Engineer: How does a binder cover a surface where exposed hydrophobic side chains lie among acidic ones, without leaving those charges short of partners? That is the problem on this MarR family DNA-binding transcriptional regulator from Agrococcus.

The target sequence is: MDFIVDPLIGRPETDVVQALTRLRTAESHMMRRRQAMQGLGESDGAALRLIVERYEDEPVTPTDVATHLGLTTSAVTSLVDRLVKAGLIETLPHPTDRRRKVIMPTDAALAVDPLEAHVQELVEELSTRSRLLVVGFLDRVAMAIEREAR

The starting minibinder is: PDYSYYMDELERYRRFFTEEEYAFLREVIDALEAAGDMGHPALAYYLWLLMAIARQMSQFGDPALQRASRARIRRLLERLRRHFPAWRRRQ

This is the structural model for those sequences.
């Protein structure tokens, strides 16, 4: 049976699962390139990504980094010292527990990426309804990933 | 950090906040002081982080870095605006 199909339906560009995979792959490659350009090791880069992703939501401590990366106390201390020396993070006294330190990224680690500005332009082209659908879907995907994480 | 720390830092870095943002932050700081809750785990963290970002902004003149830091401030203020009313109702 032949039927007329919208040429965009069922093509790879409209396959949402494949689009997510392409996005995650592109982002991973970009982050590895940035780390290589900054002279960071694999663990250093993973730590920086964790810090950048979480610091706005909750305090990130060296213990949190050690736990996430499976590092010893001495290894995370050395890692934090390298990132501070590179000007990519700061450590500051924890606001409510002076015995602990909190890590935050510097502006150098967060330098405006031309890609971010371009993505914002793309978002502005979307209707309010389309933005809500995209946000809702991405939030559900993120929750599913977090449930499977470790 | 105590009340005087936050008031001093907010005034020092006032230029990095809109008038509306400044007024809101002052309201939050005053309310936390009045309730004796300057150590609130979430609200204190957001205030502390906002002052830390403003301090970073004062150290750099790069327009791209300034724009990135303003975006961070807007996002964190949005989070503070979500949490503060709930906290205030429980006082």
């Amino acid at each position: 049976m032949d039927f007329i199909v919208d040429p965009l339906i069922g093509r790879p560009e409209t396959d949402v699962v494949q689009a997510l995979t392409r996005l995650r792959t592109a982002e991973s490659h970009m982050m590895r390139r940035r780390q290589a350009m900054q002279g960071l090791g694999e663990s250093d880069g993973a730590a920086l990504r964790l810090i950048v992703e979480r610091y706005e939501d909750e305090p990130v401590t060296p213990t949190d980094v050690a736990t996430h990366l499976g590092l010893t106390t001495s290894a995370v201390t050395s890692l934090v010292d390298r990132l501070v020396k590179a000007g990519l993070i700061e450590t500051l006294p924890h606001p409510t527990d002076r015995r602990r330190k909190v890590i935050m990224p510097t502006d150098a680690a967060l330098a405006v990426d031309p890609l971010e500005a371009h993505v914002q332009e793309l978002v502005e082209e979307l209707s309010t309804r389309s933005r809500l659908l995209v946000v809702g879907f991405l939030d559900r995907v993120a929750m599913a990933i977090e449930r499977e994480a470790r | 950090p105590d009340y005087s720390y936050y008031m001093d830092e907010l005034e020092r870095y006032r230029r990095f906040f809109t008038e509306e943002e400044y007024a809101f932050l002052r309201e939050v700081i005053d309310a936390l002081e009045a309730a004796g809750d300057m150590g609130h785990p979430a609200l204190a963290y957001y205030l502390w982080l906002l002052m830390a970002i403003a301090r970073q902004m004062s150290q750099f003149g790069d327009p791209a870095l300034q724009r990135a830091s303003r975006a961070r401030i807007r996002r964190l203020l949005e989070r503070l605006r979500r949490h503060f009313p709930a906290w205030r109702r429980r006082q």

Analyst: The structures and outcomes here all come from computation, not from experiment. Each mutant is compared with the template, meaning the best design so far.

Engineer: If the starting template acquires p.Trp48Phe and p.Ala52Tyr, which way does binding move?

Analyst: Upward, the predictions say, so this mutant becomes the template. Both positions lie in binder helix 3. Phe48 keeps the tryptophan's contacts with target Leu92, Pro95 and Val102, and adds Met104. Where Ala52 meets only target Met104, Tyr52 also reaches Leu92 and hydrogen-bonds to Glu90 and the Pro105 backbone, while binder Gln56 loses its bond to Glu90. Fuller coverage of the target's strands may help, but neither mutation can take the credit alone.

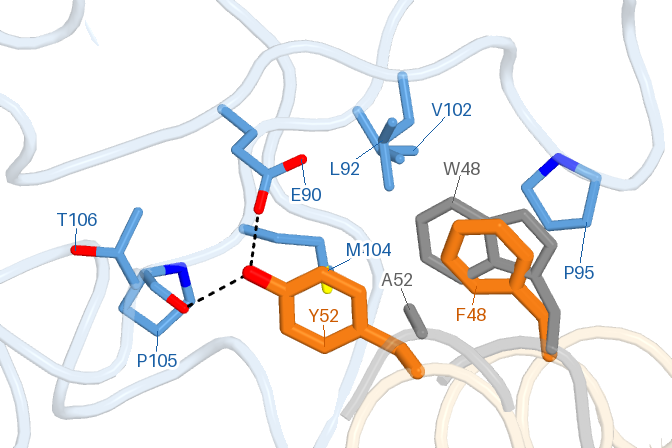
Mutations p.Trp48Phe and p.Ala52Tyr, with old side chains gray, new ones orange, and target residues including Glu90, Leu92 and Met104 blue. The close-ups each come from a single predicted structure, whose polar contacts are dashed; the text counts only contacts that most of the models share.

Engineer: What happens to binding when the binder carries p.Tyr45Asn and p.Leu49Val?

Analyst: Predicted binding deteriorates sharply. In helix 3, Asn45 still touches target Glu58 and Pro59, but loses the tyrosine's contact with Met104 and its hydrogen bond to the Tyr55 backbone. Val49 keeps the leucine's target partners, Tyr55, Glu56 and Met104. Binder Arg72 also loses its bond to target Tyr55. The shorter side chains probably fill this region poorly, though their effects cannot be separated.

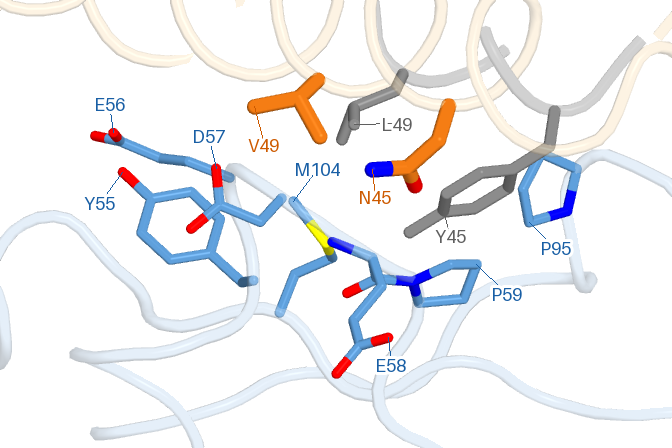
Mutations p.Tyr45Asn and p.Leu49Val with target Tyr55, Glu56, Glu58, Pro59 and Met104.

Engineer: Would p.Tyr52Val strengthen the binder's grip?

Analyst: No, modelled binding stays roughly where it is, and the template keeps Tyr52. Valine still rests against target Leu92 and Met104. Both tyrosine hydrogen bonds go, but binder Gln56 regains its bond to target Glu90, which may compensate.

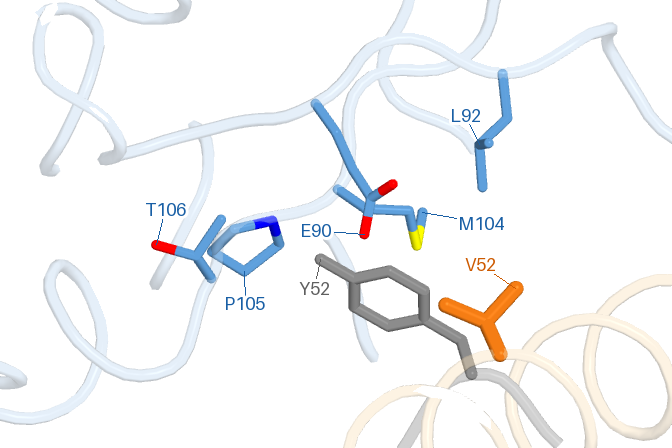
Mutation p.Tyr52Val with target Glu90, Leu92, Met104 and Pro105.

Engineer: I'm deciding whether to order the p.Ala44Gly mutant. Does it bind better or worse than the template?

Analyst: Neither, it's predicted to be about the same. This helix 3 alanine only grazes target Pro95 and Thr96, and glycine grazes just Thr96, so the methyl group seems to contribute little.

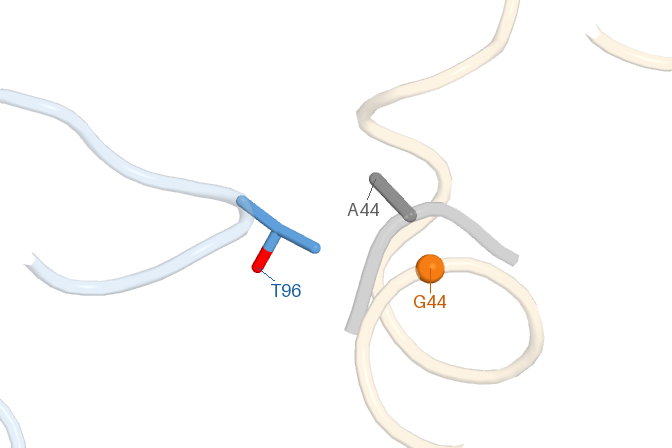
Mutation p.Ala44Gly beside target Thr96.

Engineer: Suppose the template acquires p.Phe48Leu. Where does binding go?

Analyst: Probably nowhere; the prediction stays flat. Leucine holds target Leu92, Pro95 and Met104 but lets go of Val102. Nearby, binder Tyr45 picks up target Pro95, and binder Tyr52 loses its Glu90 bond while settling against Pro105. An aromatic ring appears optional at position 48.

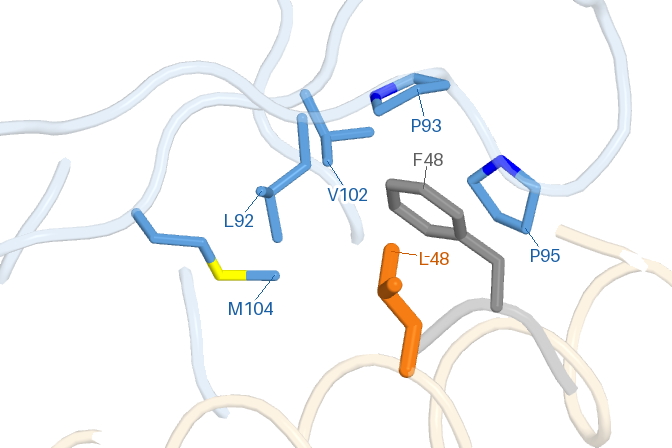
Mutation p.Phe48Leu with target Leu92, Pro95, Val102 and Met104.

Engineer: And what happens with p.Phe48Met?

Analyst: Binding is expected to stay level, so Phe48 remains. Methionine keeps the same target partners as leucine and likewise misses Val102. Binder Pro1 leaves target Pro95, and binder Tyr52 touches Glu90 without the hydrogen bond. A flexible nonpolar chain apparently serves this hydrophobic patch too.

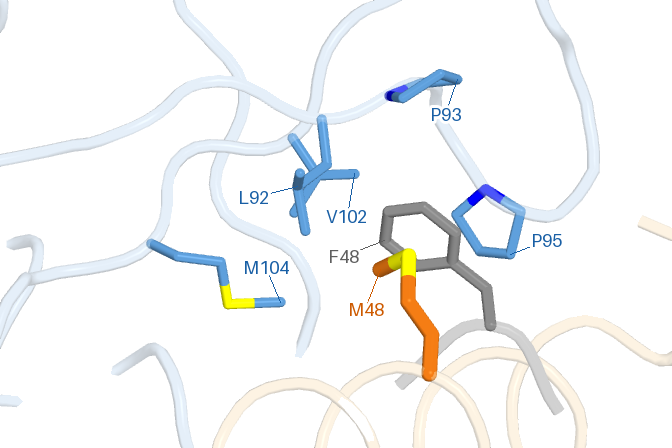
Mutation p.Phe48Met with target Leu92, Pro95, Val102 and Met104.

Engineer: Would p.Tyr45Trp together with p.Arg55Tyr tighten the grip?

Analyst: No, the pair weakens the predicted grip. Trp45 keeps the tyrosine's contacts and extends to target Pro95 and Val102, while binder Phe48 loses Val102 and Met104, as though the rings compete for space. Further along helix 3, Arg55's salt bridge to target Glu90 disappears, and the replacement tyrosine finds no lasting partner. Either change could be responsible.

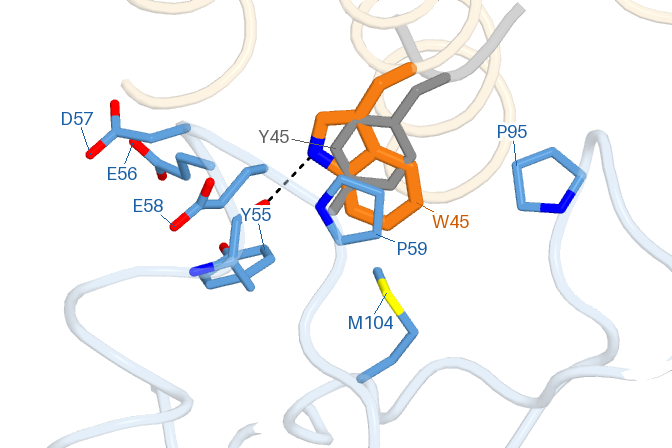
Mutation p.Tyr45Trp with target Tyr55, Glu58, Pro59, Pro95 and Met104.

Engineer: I'm considering ordering p.Phe60Thr. Is it better or worse than the template?

Analyst: Better; computed binding improves, and Thr60 joins the template. In this binder loop, phenylalanine lies against target Asp107, whereas threonine hardly reaches it. No new contact explains the gain. Possibly a small polar residue leaves the carboxylate better hydrated than a bulky nonpolar ring does.

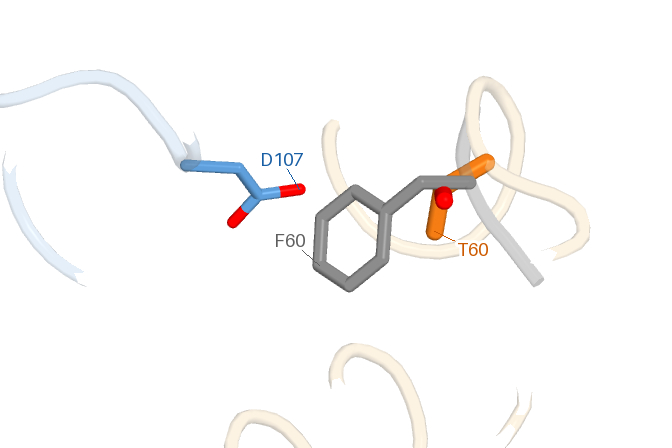
Mutation p.Phe60Thr beside target Asp107.

Engineer: If that template takes on p.Arg79Lys, which direction does binding move?

Analyst: Most likely it stays flat, by the prediction. From binder helix 4, lysine reproduces arginine's hydrogen bond to the target Glu56 backbone and its salt bridge with Asp57, while binder Arg72 gains contact with target Leu110. Either long, positive side chain seems to suit this acidic stretch.

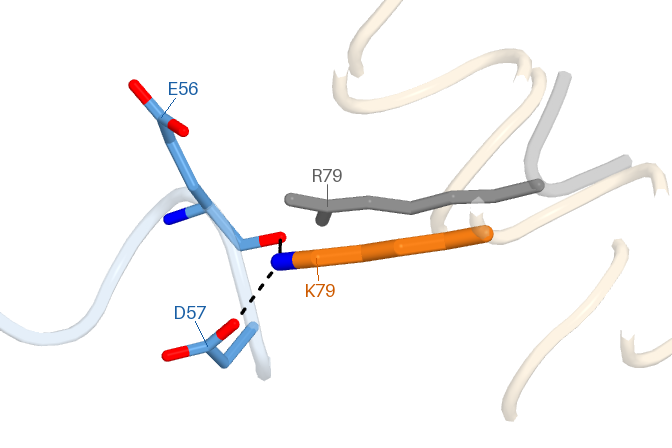
Mutation p.Arg79Lys with target Glu56 and Asp57.

Engineer: What happens when the binder carries p.Gly39Gln and p.Phe48Glu?

Analyst: Modelled binding deteriorates. Glu48 gives up the ring's packing on target Leu92, Val102 and Met104 and only brushes Pro95, and binder Tyr52 loses its bond to target Glu90. In a binder loop, Gln39 skims target Pro95 and Thr96, much as glycine skims Thr96. A charge facing the hydrophobic patch is the likelier cause, though the pair doesn't isolate it.

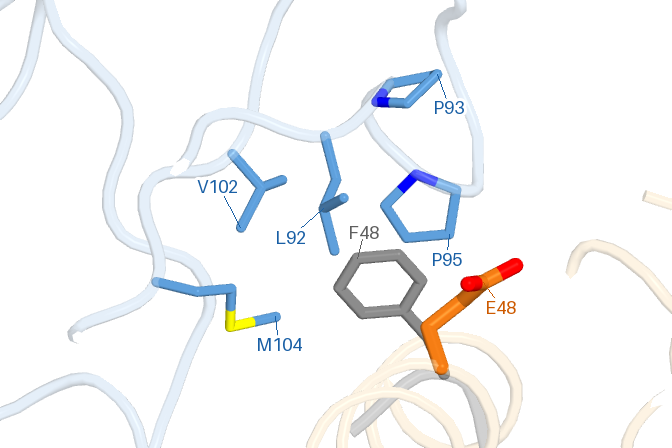
Mutation p.Phe48Glu with target Leu92, Pro95, Val102 and Met104.

Engineer: Would p.Tyr45Trp with p.Leu65His strengthen the hold?

Analyst: No, the predicted hold is far weaker. Trp45 again spreads onto target Pro95 and Val102 as binder Phe48 loses Val102 and Met104, and binder Tyr52 loses its bond to the target Pro105 backbone. In helix 4, His65 replaces leucine's packing on target Asp107 with a hydrogen bond. Crowding by tryptophan, the cost of burying a polar histidine, or both may outweigh the added contacts.

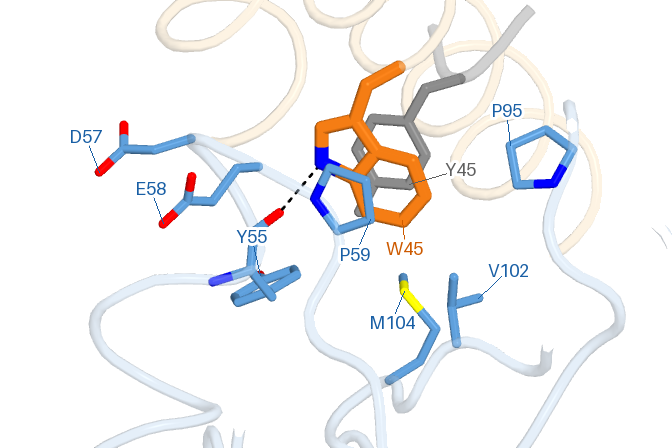
Mutation p.Tyr45Trp with target Tyr55, Pro59, Pro95, Val102 and Met104.

Engineer: If I order p.Arg55Tyr alone, should I expect better or worse binding?

Analyst: Worse; predicted binding drops. The salt bridge to target Glu90 goes, the tyrosine makes no stable contact, and binder Tyr52 loses its bond to the target Pro105 backbone. This mutation could therefore account for the decline when it is paired with p.Tyr45Trp.

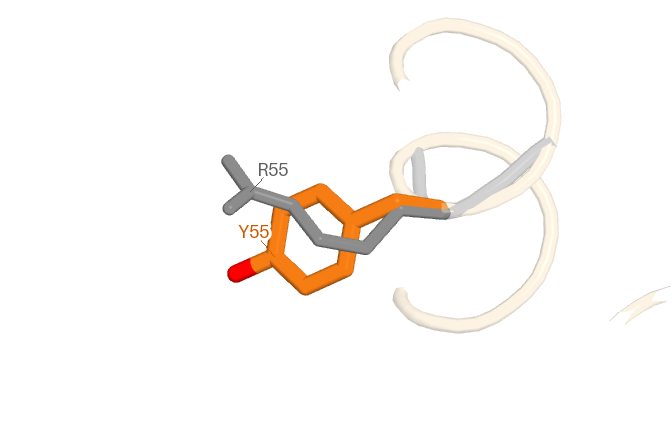
Mutation p.Arg55Tyr, with the old binder laid onto the new pose and no target residue near enough to draw.

Engineer: Say the template acquires p.Leu65Met. Which way does binding shift?

Analyst: Probably neither way; it is computed to stay flat. Methionine keeps leucine's contact with target Asp107 and adds Ala111, and binder Gln56 also meets Asp107. The extra contacts bring no evident benefit, so Leu65 stays.

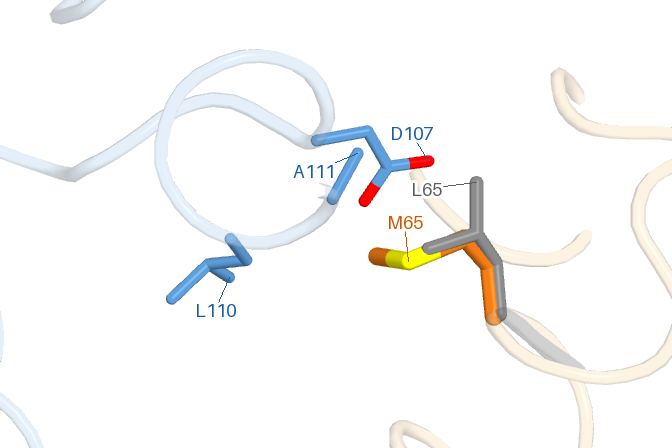
Mutation p.Leu65Met with target Asp107, Leu110 and Ala111, the old binder overlaid on the new pose.

Engineer: What does p.Arg55Leu do to binding?

Analyst: Binding is predicted to deteriorate. Leucine cannot pair with target Glu90 and finds no other steady partner, although binder Gln56 gains contact with target Asp107. Since aromatic and aliphatic replacements both fare worse, the lost salt bridge is the likely common cause.

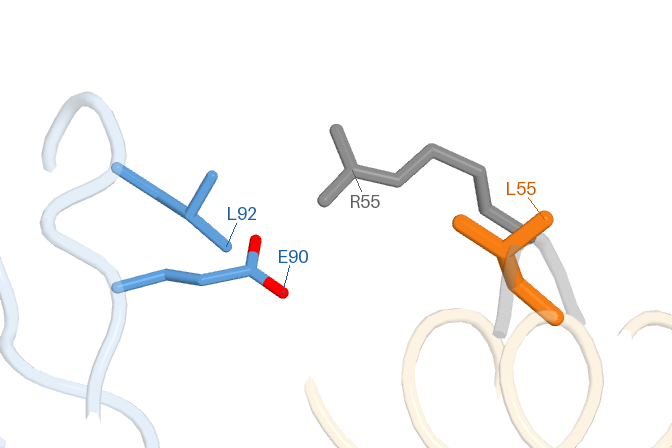
Mutation p.Arg55Leu with target Glu90 and Leu92.

Engineer: Would p.Gly39Ser strengthen the grip?

Analyst: No, expected binding stays about where it is, and the template is unchanged. Serine settles against target Thr96, which glycine scarcely reaches, but this small contact between loops appears to matter little.

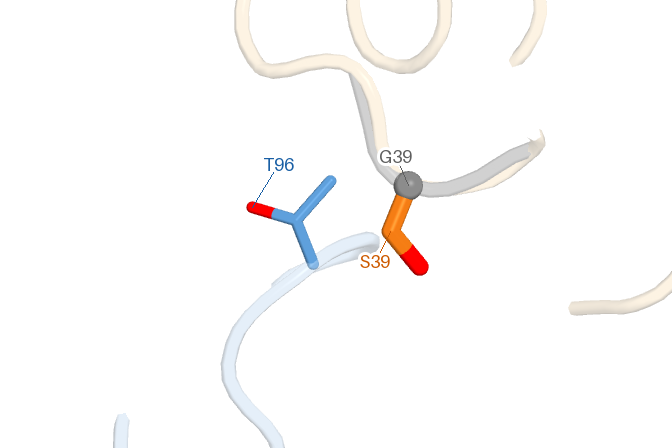
Mutation p.Gly39Ser beside target Thr96, the old binder overlaid on the new pose.

Engineer: Which design comes out best overall?

Analyst: The one carrying p.Trp48Phe, p.Ala52Tyr and p.Phe60Thr, which is predicted to bind far better than the start, with a confidently modelled interface.

Its sequence is: PDYSYYMDELERYRRFFTEEEYAFLREVIDALEAAGDMGHPALAYYLFLLMYIARQMSQTGDPALQRASRARIRRLLERLRRHFPAWRRRQ

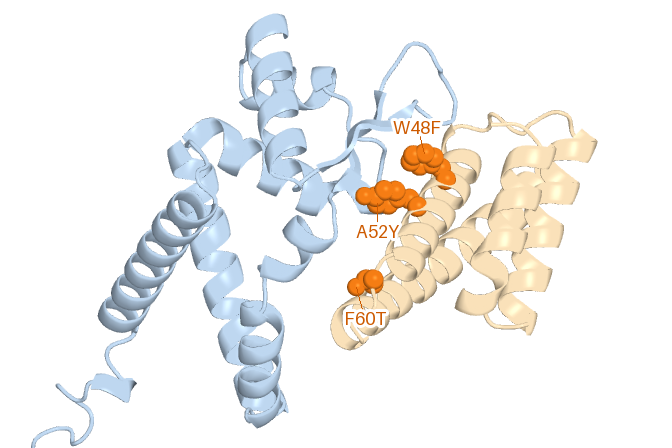
The whole final complex, with the target pale blue, the binder pale orange, and side chains that differ from the start as orange spheres.

Engineer: So what does this target want from a binder?

Analyst: The predictions favor a hydrophobic centre on helix 3, flanked by positive charges. Binder Tyr45 and Leu49 cover target Tyr55 and Met104. Position 48 suits a nonpolar side chain against target Leu92, Pro95 and Met104, with phenylalanine, leucine and methionine about equal, and position 52 accepts tyrosine or valine.

Around that centre, they favor binder Arg55 opposite target Glu90, and arginine or lysine at 79 opposite target Asp57. Binder Arg72 and Arg75 engage target Tyr55 and Glu56, though neither arginine is varied. Near target Asp107, leucine or methionine serves at 65, and threonine is preferred to phenylalanine at 60.

The clearest thing to avoid is trading Arg55 for an uncharged side chain. On the evidence of paired mutations only, the predictions also disfavor shortening 45 and 49 together, glutamate at 48, and tryptophan at 45 combined with histidine at 65.